# Engineering a nanobody against a Ni,Fe-hydrogenase maturation factor

The target is a Ni,Fe-hydrogenase maturation factor from Bacillota.

Target sequence: MTTGSGRVTVIGAGNDLLKDEGIGVHVVKTMEGLKLPEDVVLVIGGVSGIDMLEHFESSDRVIIVDAVDAGDTPGAVYRFGPEQVGVLVDEHKTSLHQVDLFDTIKMARFLGHCPETVIIGVQPHDISWGTEPTTVLVSRIPEIIQVVMGEIGVLESSDQC

Starting nanobody, numbered sequentially along its chain: QVQLVESGGGLVQAGGSLRLSCAASRRISYFANMAWFRQAPGKEREFVAKINLRDGSTTYGDSVKGRFTISRDKGKNTVYLQMDSLKPEDTAVYYCAAGFSVLGSDGAGRYKYWGQGTQVTVSS

Predicted complex (target, then binder):
């Protein structure tokens, strides 16, 4: 590394034993077969917030791909920033995964780690036991990857932290 | 809480131009997309134009392509719809919408926030 440069970490989050809850993991695994810029790191984040925290510490930008239930048609894709994490989540949320993500972002900010953070959310169809996403979500993986690739190429400044 | 307020509507002769503004209570970069829809009396709400607020790319409904231009005041809270070569069939209430969906149809269901609308009337 000849100069300091931005490190972009793409985290595939979620439980890949619960069909569409694993969509982030499957997207990132698919991206492992792609040619990516040298400053991009792919990470399988699972469901543990503590494991994700180290990437907030070490990255200039974090892109999280995850299942997010926002009450839309299965396969809908969202872009959220840090400001939306606590506001757009329905206060009746029961998913421990979404709570853990919100807590991790808050913890990182508390510790002074404020990488540019974006969440690419995918509306799940079925989160019952299974190792593969539903056909609906599988068919969207190429388009989800294009959304993620677009975020890799865009530099944004955070107004907070 | 997010608010969207449209302005710039009015009466205009066919062939004329009008510029609509949509002021958001937040910087528009808070949203993933902003759009214009319109609704004529007795008709369903129709997609007019969308702008992706990350990359600036735009999408238009077939009935307005080449005549309407959606744009933004980058880094600010306002999106615009420039309407040229207006026709009587463009008469409608125009609504500004904003949301977080980045893939899918251009249907109204993809937008979480809506303005109250501004009337555009095109006379022959």
């Amino acid at each position: 590394m000849t100069t300091g440069s931005g490190r972009v970490t793409v985290i595939g989050a979620g439980n890949d034993l619960l069909k569409d809850e694993g969509i982030g993991v499957h997207v990132v695994k698919t991206m492992e077969g792609l040619k990516l810029p040298e400053d991009v790191v792919l990470v399988i984040g699972g469901v543990s917030g503590i494991d994700m925290l180290e990437h907030f510490e070490s990255s200039d930008r974090v892109i999280i791909v995850d299942a997010v239930d926002a009450g839309d048609t299965p396969g809908a894709v969202y872009r959220f920033g840090p400001e939306q994490v606590g506001v757009l989540v329905d206060e009746h949320k029961t998913s421990l995964h979404q709570v853990d993500l919100f807590d991790t972002i808050k913890m990182a900010r508390f510790l002074g780690h404020c990488p540019e953070t974006v969440i690419i959310g995918v509306q799940p169809h079925d989160i019952s036991w299974g190792t593969e996403p539903t056909t609906v979500l599988v068919s969207r993986i190429p388009e989800i990857i294009q959304v993620v690739m677009g975020e890799i190429g865009v530099l944004e400044s955070s107004d907070q932290c | 809480q997010v608010q969207l307020v449209e302005s710039g509507g009015g009466l205009v002769q066919a062939g004329g131009s009008l510029r609509l503004s949509c002021a958001a209570s937040r910087r528009i970069s808070y949203f993933a997309n902003m759009a214009w829809f319109r609704q004529a009396p007795g008709k369903e709400r129709e997609f007019v134009a969308k702008i992706n607020l990350r990359d600036g790319s735009t999408t238009y409904g077939d009935s307005v392509k080449g005549r309407f231009t959606i744009s933004r005041d980058k880094g600010k809270n306002t999106v615009y719809l420039q309407m040229d070569s207006l026709k009587p069939e463009d008469t409608a209430v125009y609504y500004c919408a904003a949301g977080f969906s980045v893939l899918g149809s251009d249907g109204a269901g993809r937008y979480k926030y809506w303005g109250q609308g501004t009337q555009v009337t095109v006379s022959s």

Nothing here has been measured: all structures and changes in binding are a model's predictions.

## CDR3 along the target strand

Step 1 applies p.Ser101Lys/p.Gly107Glu to the binder's CDR3, where Ser101 grazes target Val77 and Tyr78, and Gly107 has no stable contact. Computed binding goes up sharply, making this the parent, the design that subsequent swaps build on. Lys101 lies against target Tyr78 and forms a salt bridge with Asp72. That charge pair probably helps, since Glu107 finds no partner, though neither swap is tested alone.

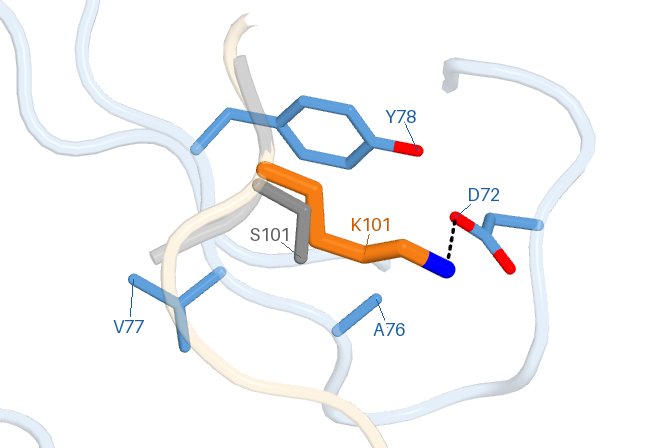
The p.Ser101Lys swap near target Asp72 and Tyr78, with the old side chain gray, the new one orange and target residues blue. Throughout, dashed lines are the polar contacts of just the one model drawn; the discussion ignores those that don't recur across predictions.

Step 2 is p.Phe100Tyr/p.Leu103Phe. Binder Phe100 rests on target Phe80 and Gln84, and Leu103 on target Val77, Glu143 and Val147; their backbones hydrogen-bond to target Arg79 and Val77, respectively. Computed binding goes down steeply. The new rings also reach target Leu88 and Arg140, but the nanobody shifts and its Tyr30 loses a backbone hydrogen bond to target Gln84. The displacement may outweigh the added packing.

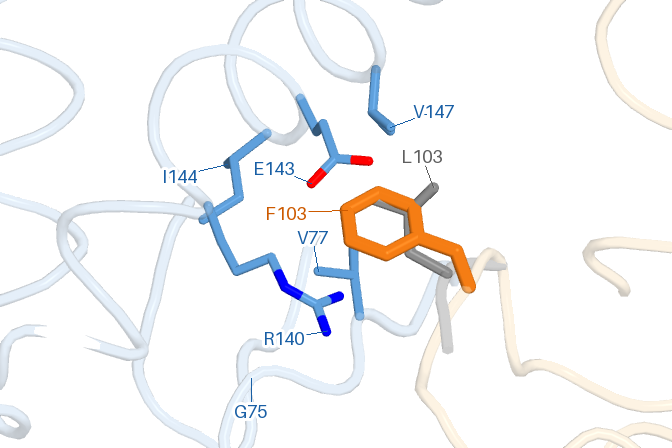
The p.Leu103Phe swap beside target Val77, Arg140, Glu143 and Val147.

Step 3, p.Phe100Tyr/p.Leu103Phe/p.Lys112Asn, repeats that pair and replaces a lysine without steady contacts. Computed binding goes down. Asn112 stays unengaged, the nanobody again moves, and Phe103 lacks the backbone bond to target Val77, suggesting poorer strand pairing.

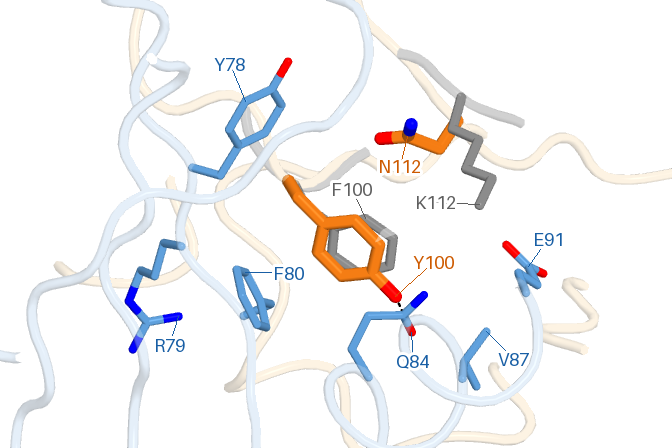
The p.Phe100Tyr/p.Lys112Asn swaps near target Phe80, Gln84 and Val87.

In step 4, p.Tyr30Glu/p.Phe100Tyr/p.Lys112Asn revisits positions 100 and 112 and replaces the CDR1 tyrosine lying against target Glu83 and Gln84. Computed binding holds about level. Glu30 barely reaches the target, while Tyr100 adds target Leu88 and Asn112 meets target Val87, so gains and losses may cancel.

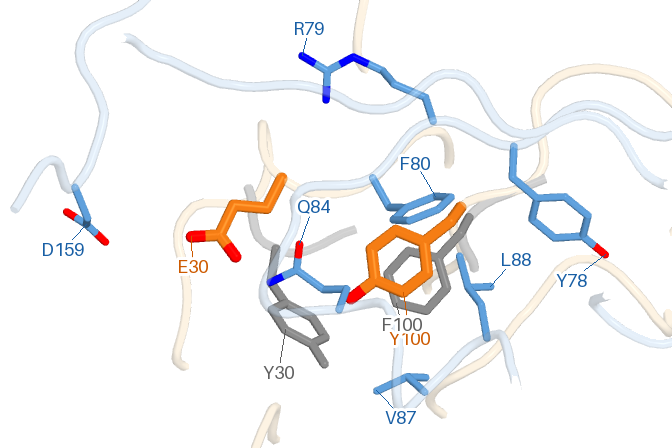
The p.Tyr30Glu/p.Phe100Tyr swaps near target Arg79, Phe80, Gln84 and Leu88.

Step 5, p.Phe100Tyr/p.Leu103Phe/p.Ala108Val, changes the two strand-pairing residues alongside an alanine that has no target partner. Computed binding goes down a long way. Val108 finds no partner either, and the nanobody is displaced once more, which suggests that this parent accommodates the two larger side chains poorly together.

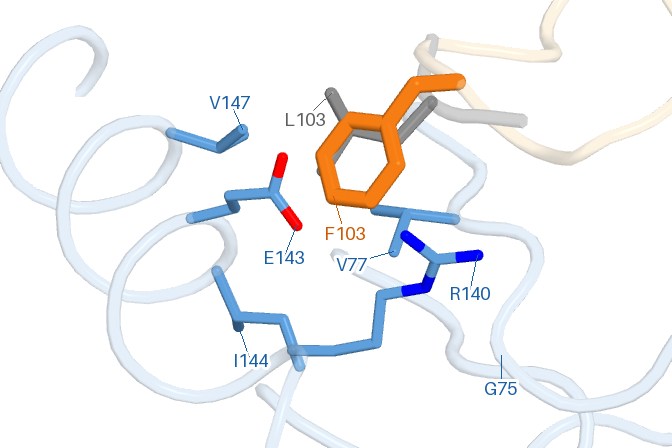
The p.Leu103Phe swap among target Val77, Arg140, Glu143 and Val147.

## The charged rim and the helix face

Step 6 introduces p.Arg26Tyr/p.Tyr30Glu/p.Arg54Glu. Binder Arg26 and Arg54 form salt bridges with target Glu83 and Glu151, respectively, and Tyr30 touches target Glu83 and Gln84. Computed binding goes down. Both bridges vanish, and Glu30 and Glu54 now face those same target acids, so repulsion plausibly contributes.

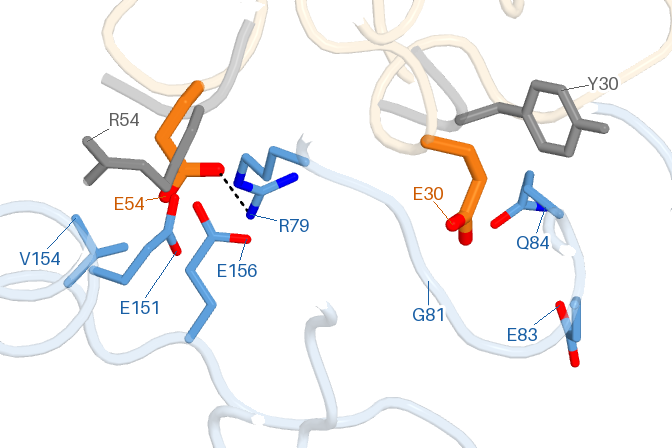
The p.Tyr30Glu/p.Arg54Glu swaps near target Arg79, Glu83 and Glu151.

Step 7 is p.Leu53Ile/p.Leu103Phe/p.Arg110Asp. Of these, only Leu103 steadily touches the target, at strand residue Val77 and helix residues Glu143 and Val147. Computed binding goes up, and all three swaps enter the parent. Phe103 covers the same patch without the backbone bond, while binder Ser29 gains a backbone hydrogen bond to target Arg79 and framework Lys74 pairs with target Glu156. These added links may help, but no single swap can be credited.

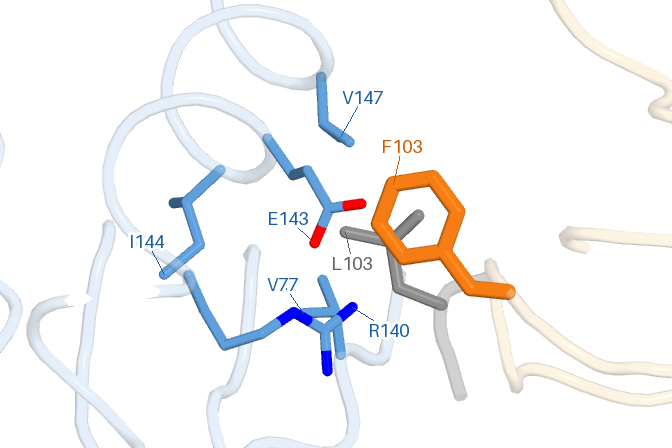
The p.Leu103Phe swap against target Val77, Glu143 and Val147.

Step 8, p.Lys101Ala/p.Phe103Leu, removes the lysine paired with target Asp72 and the ring on the helix. Computed binding goes down markedly. Ala101 still touches target Tyr78 and Leu103 keeps its patch, but the bridge to Asp72 is gone, as are the new links from binder Ser29 and Lys74. The missing charge is a likely cause.

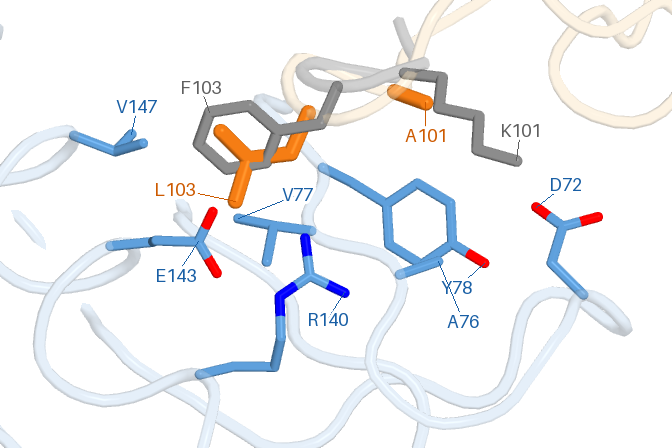
The p.Lys101Ala/p.Phe103Leu swaps near target Asp72, Tyr78 and Val147.

Step 9, p.Lys101Ile/p.Lys112Gln, replaces the same lysine along with Lys112, which brushes target Val87 and Glu91. Again computed binding goes far down. Gln112 has no lasting contact, and Ile101 meets target Tyr78 but cannot pair with Asp72. Hydrophobic bulk seems a poor substitute for charge here.

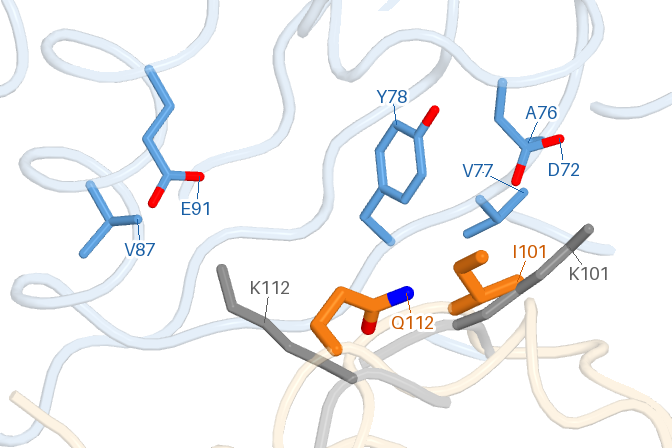
The p.Lys101Ile/p.Lys112Gln swaps near target Asp72, Tyr78 and Val87.

## The aromatic contacts of CDR3

Step 10 tries p.Phe100Tyr/p.Lys112Asn, altering the ring on target Phe80 and Gln84 and the lysine near target Val87. Computed binding is essentially unchanged. Packing spreads over target Val87 and Leu88, perhaps offset by the loss of binder Arg26's salt bridge. In this background, Tyr100 and Phe103 coexist without evident cost.

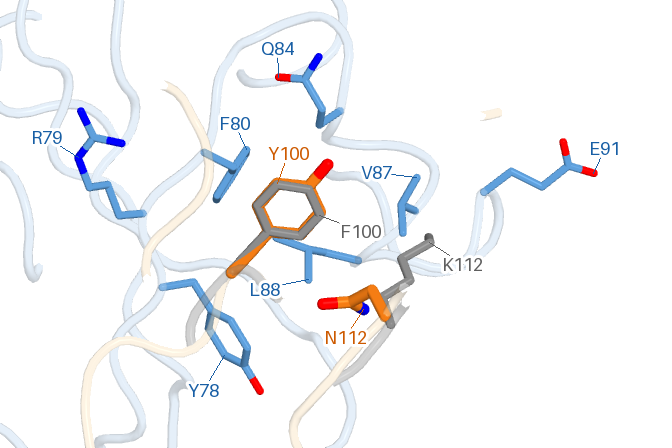
The p.Phe100Tyr/p.Lys112Asn swaps beside target Phe80, Val87 and Leu88.

Step 11, p.Tyr30Val/p.Phe100Met, replaces that ring and a tyrosine that now only skims target Arg79, Glu83 and Gln84. Little happens to computed binding. Val30 remains peripheral, while Met100 keeps the backbone bond and contacts target Arg79, Phe80 and Leu88. A flexible hydrophobic chain can apparently stand in for the ring.

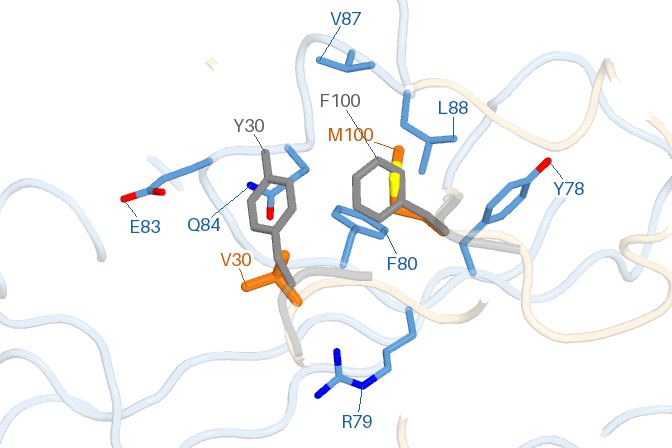
The p.Tyr30Val/p.Phe100Met swaps near target Arg79, Phe80 and Leu88.

In step 12, p.Arg26Asn/p.Phe103Tyr changes the arginine paired with target Glu83 and the ring on target Val77, Glu143 and Val147. Computed binding stays about where it was. Asn26 loses contact, whereas Tyr103 retains the packing and hydrogen-bonds to the backbone of target Glu143. The bridge may be dispensable, or the new bond may compensate.

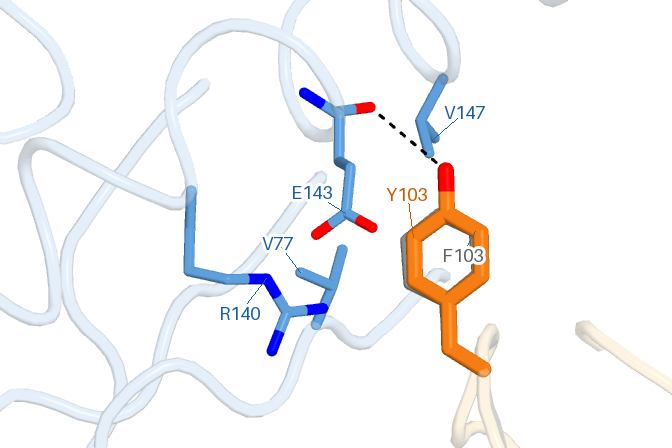
The p.Phe103Tyr swap beside target Val77, Glu143 and Val147.

## CDR2 and the acidic cluster

Step 13 is p.Ala32Asp/p.Arg54Gln. Binder Ala32 grazes target Arg79, while Arg54 bridges to target Glu116, Glu151 and Glu156, with the target's Arg61 and Arg79 nearby. Computed binding goes down heavily. Both new residues settle against target Arg79, and Gln54 hydrogen-bonds to it, but this probably cannot replace the lost salt bridges, including that of binder Lys74.

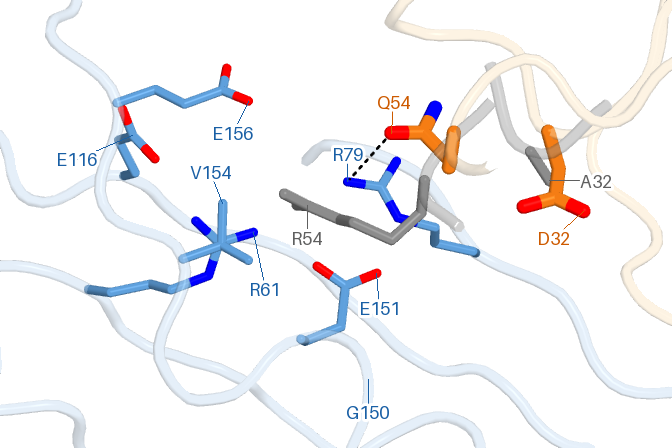
The p.Ala32Asp/p.Arg54Gln swaps near target Arg79, Glu116, Glu151 and Glu156.

Step 14, p.Arg54Asp/p.Phe103Leu, reverses the charge facing those glutamates and shrinks the side chain on the helix. Down goes computed binding, by a wide margin. Leu103 keeps its packing partners, and Asp54 pairs with target Arg79 but lies close to Glu151 and Glu156. Although this site carries both charges, its acids appear to dominate.

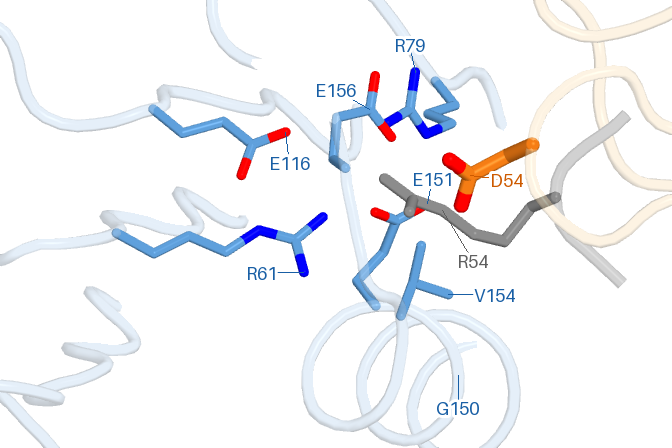
The p.Arg54Asp swap among target Arg79, Glu151 and Glu156.

## The CDR3 core and the CDR1 edge

Step 15 applies p.Phe100Pro/p.Phe103Tyr to the rings on target Phe80 and Val147, respectively. Computed binding goes down sharply. Pro100 keeps the backbone bond to target Arg79 but trades Gln84 for Tyr78, and Tyr103 behaves as in step 12. Because tyrosine is tolerated there, proline's short reach and rigid backbone are the likelier problem.

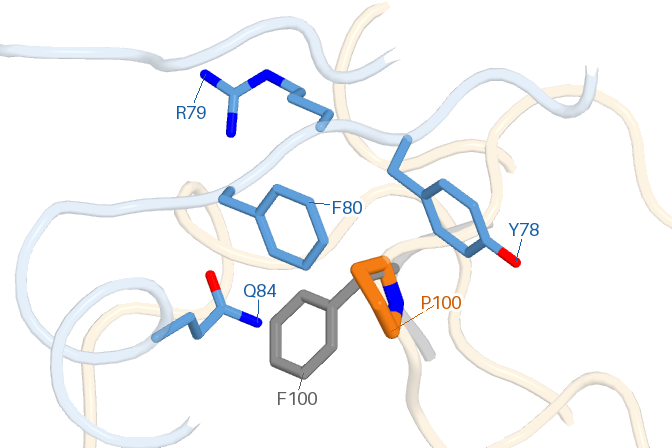
The p.Phe100Pro swap beside target Tyr78, Arg79, Phe80 and Gln84.

Step 16, p.Tyr30Arg/p.Phe103Gln, replaces the loosely engaged CDR1 tyrosine and the ring spanning target Val77 and Val147. Computed binding goes down. Arg30 bridges to target Glu83 and Asp159, while binder Arg26 and Lys74 lose their bridges. Gln103 hydrogen-bonds to target Glu143 but leaves both valines, probably giving up useful hydrophobic contact.

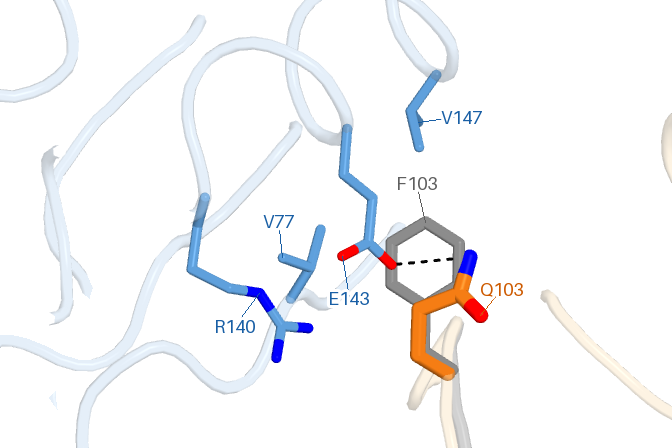
The p.Phe103Gln swap near target Val77, Glu143 and Val147.

Step 17 is p.Tyr30Glu/p.Ser105Ala. Tyr30 skims target Arg79, Glu83 and Gln84, and Ser105 has no steady partner. Computed binding goes up, and this becomes the parent. Neither new side chain engages firmly, so their contacts do not explain the gain. Elsewhere, binder Arg54, Phe100 and Lys112 gain packing against target Arg79, Leu88 and Val87, respectively.

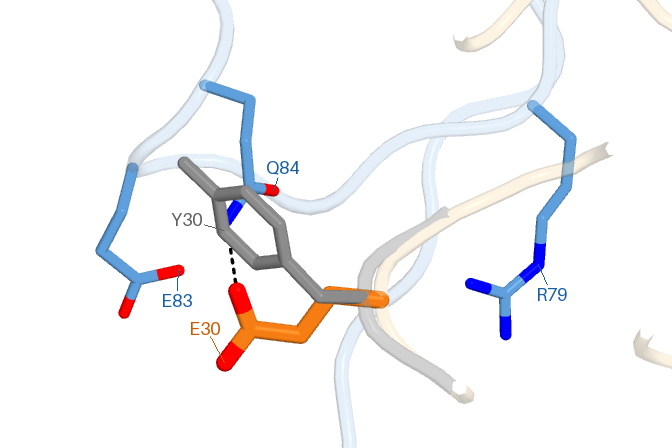
The p.Tyr30Glu swap near target Arg79, Glu83 and Gln84.

Step 18 tries p.Ser29Ile/p.Glu30Arg/p.Phe103Tyr. Binder Ser29 hydrogen-bonds to target Glu156 and, through its backbone, to Arg79; binder Glu30 brushes the surface and Phe103 covers the valine patch. Computed binding goes down. Arg30 pairs with target Glu83 and Tyr103 bonds to target Glu143, but Ile29 loses both of serine's bonds and binder Arg54 parts from target Glu156. Disturbing that polar network may be the cost.

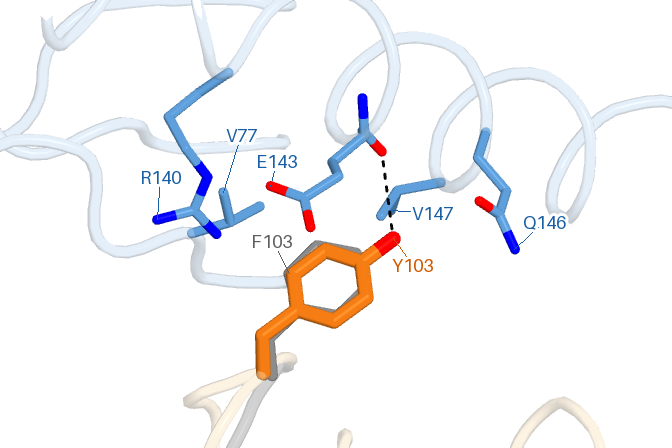
The p.Phe103Tyr swap against target Val77, Glu143 and Val147.

## The whole interface

The best design comes from step 17 and carries p.Tyr30Glu/p.Leu53Ile/p.Ser101Lys/p.Leu103Phe/p.Ser105Ala/p.Gly107Glu/p.Arg110Asp. Its computed binding is far above that of the starting nanobody.

Final sequence: QVQLVESGGGLVQAGGSLRLSCAASRRISEFANMAWFRQAPGKEREFVAKINIRDGSTTYGDSVKGRFTISRDKGKNTVYLQMDSLKPEDTAVYYCAAGFKVFGADEAGDYKYWGQGTQVTVSS

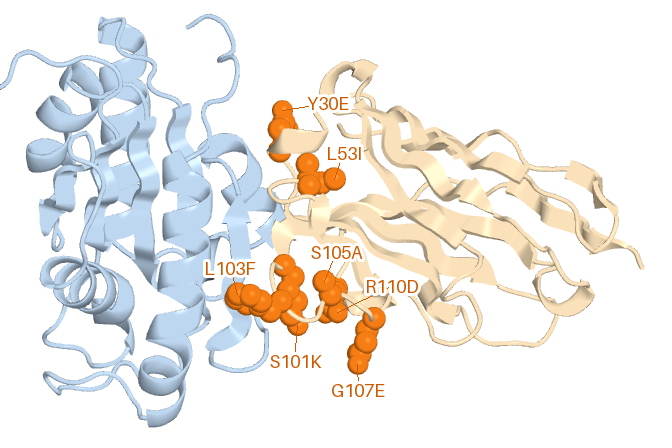
The final complex, with the target pale blue, the binder pale orange and side chains that differ from the start as orange spheres.

The predictions favor a CDR3 whose residues 100 and 102 pair backbone to backbone with target Arg79 and Val77. Position 100 suits a large hydrophobic side chain against target Phe80, with phenylalanine, tyrosine and methionine all tolerated. Position 103 suits one that covers target Val77 and Val147, such as phenylalanine. Positive charges flank this core: Lys101 for target Asp72, and Arg54 for target Glu151 and Glu156, with binder Ser29 adding hydrogen bonds nearby.

Although every swap is tested in company, the predictions argue against removing either positive charge, and against proline at 100, glutamine at 103, isoleucine at 29 or arginine at 30. They also disfavor extra packing that comes at the price of displacing the nanobody.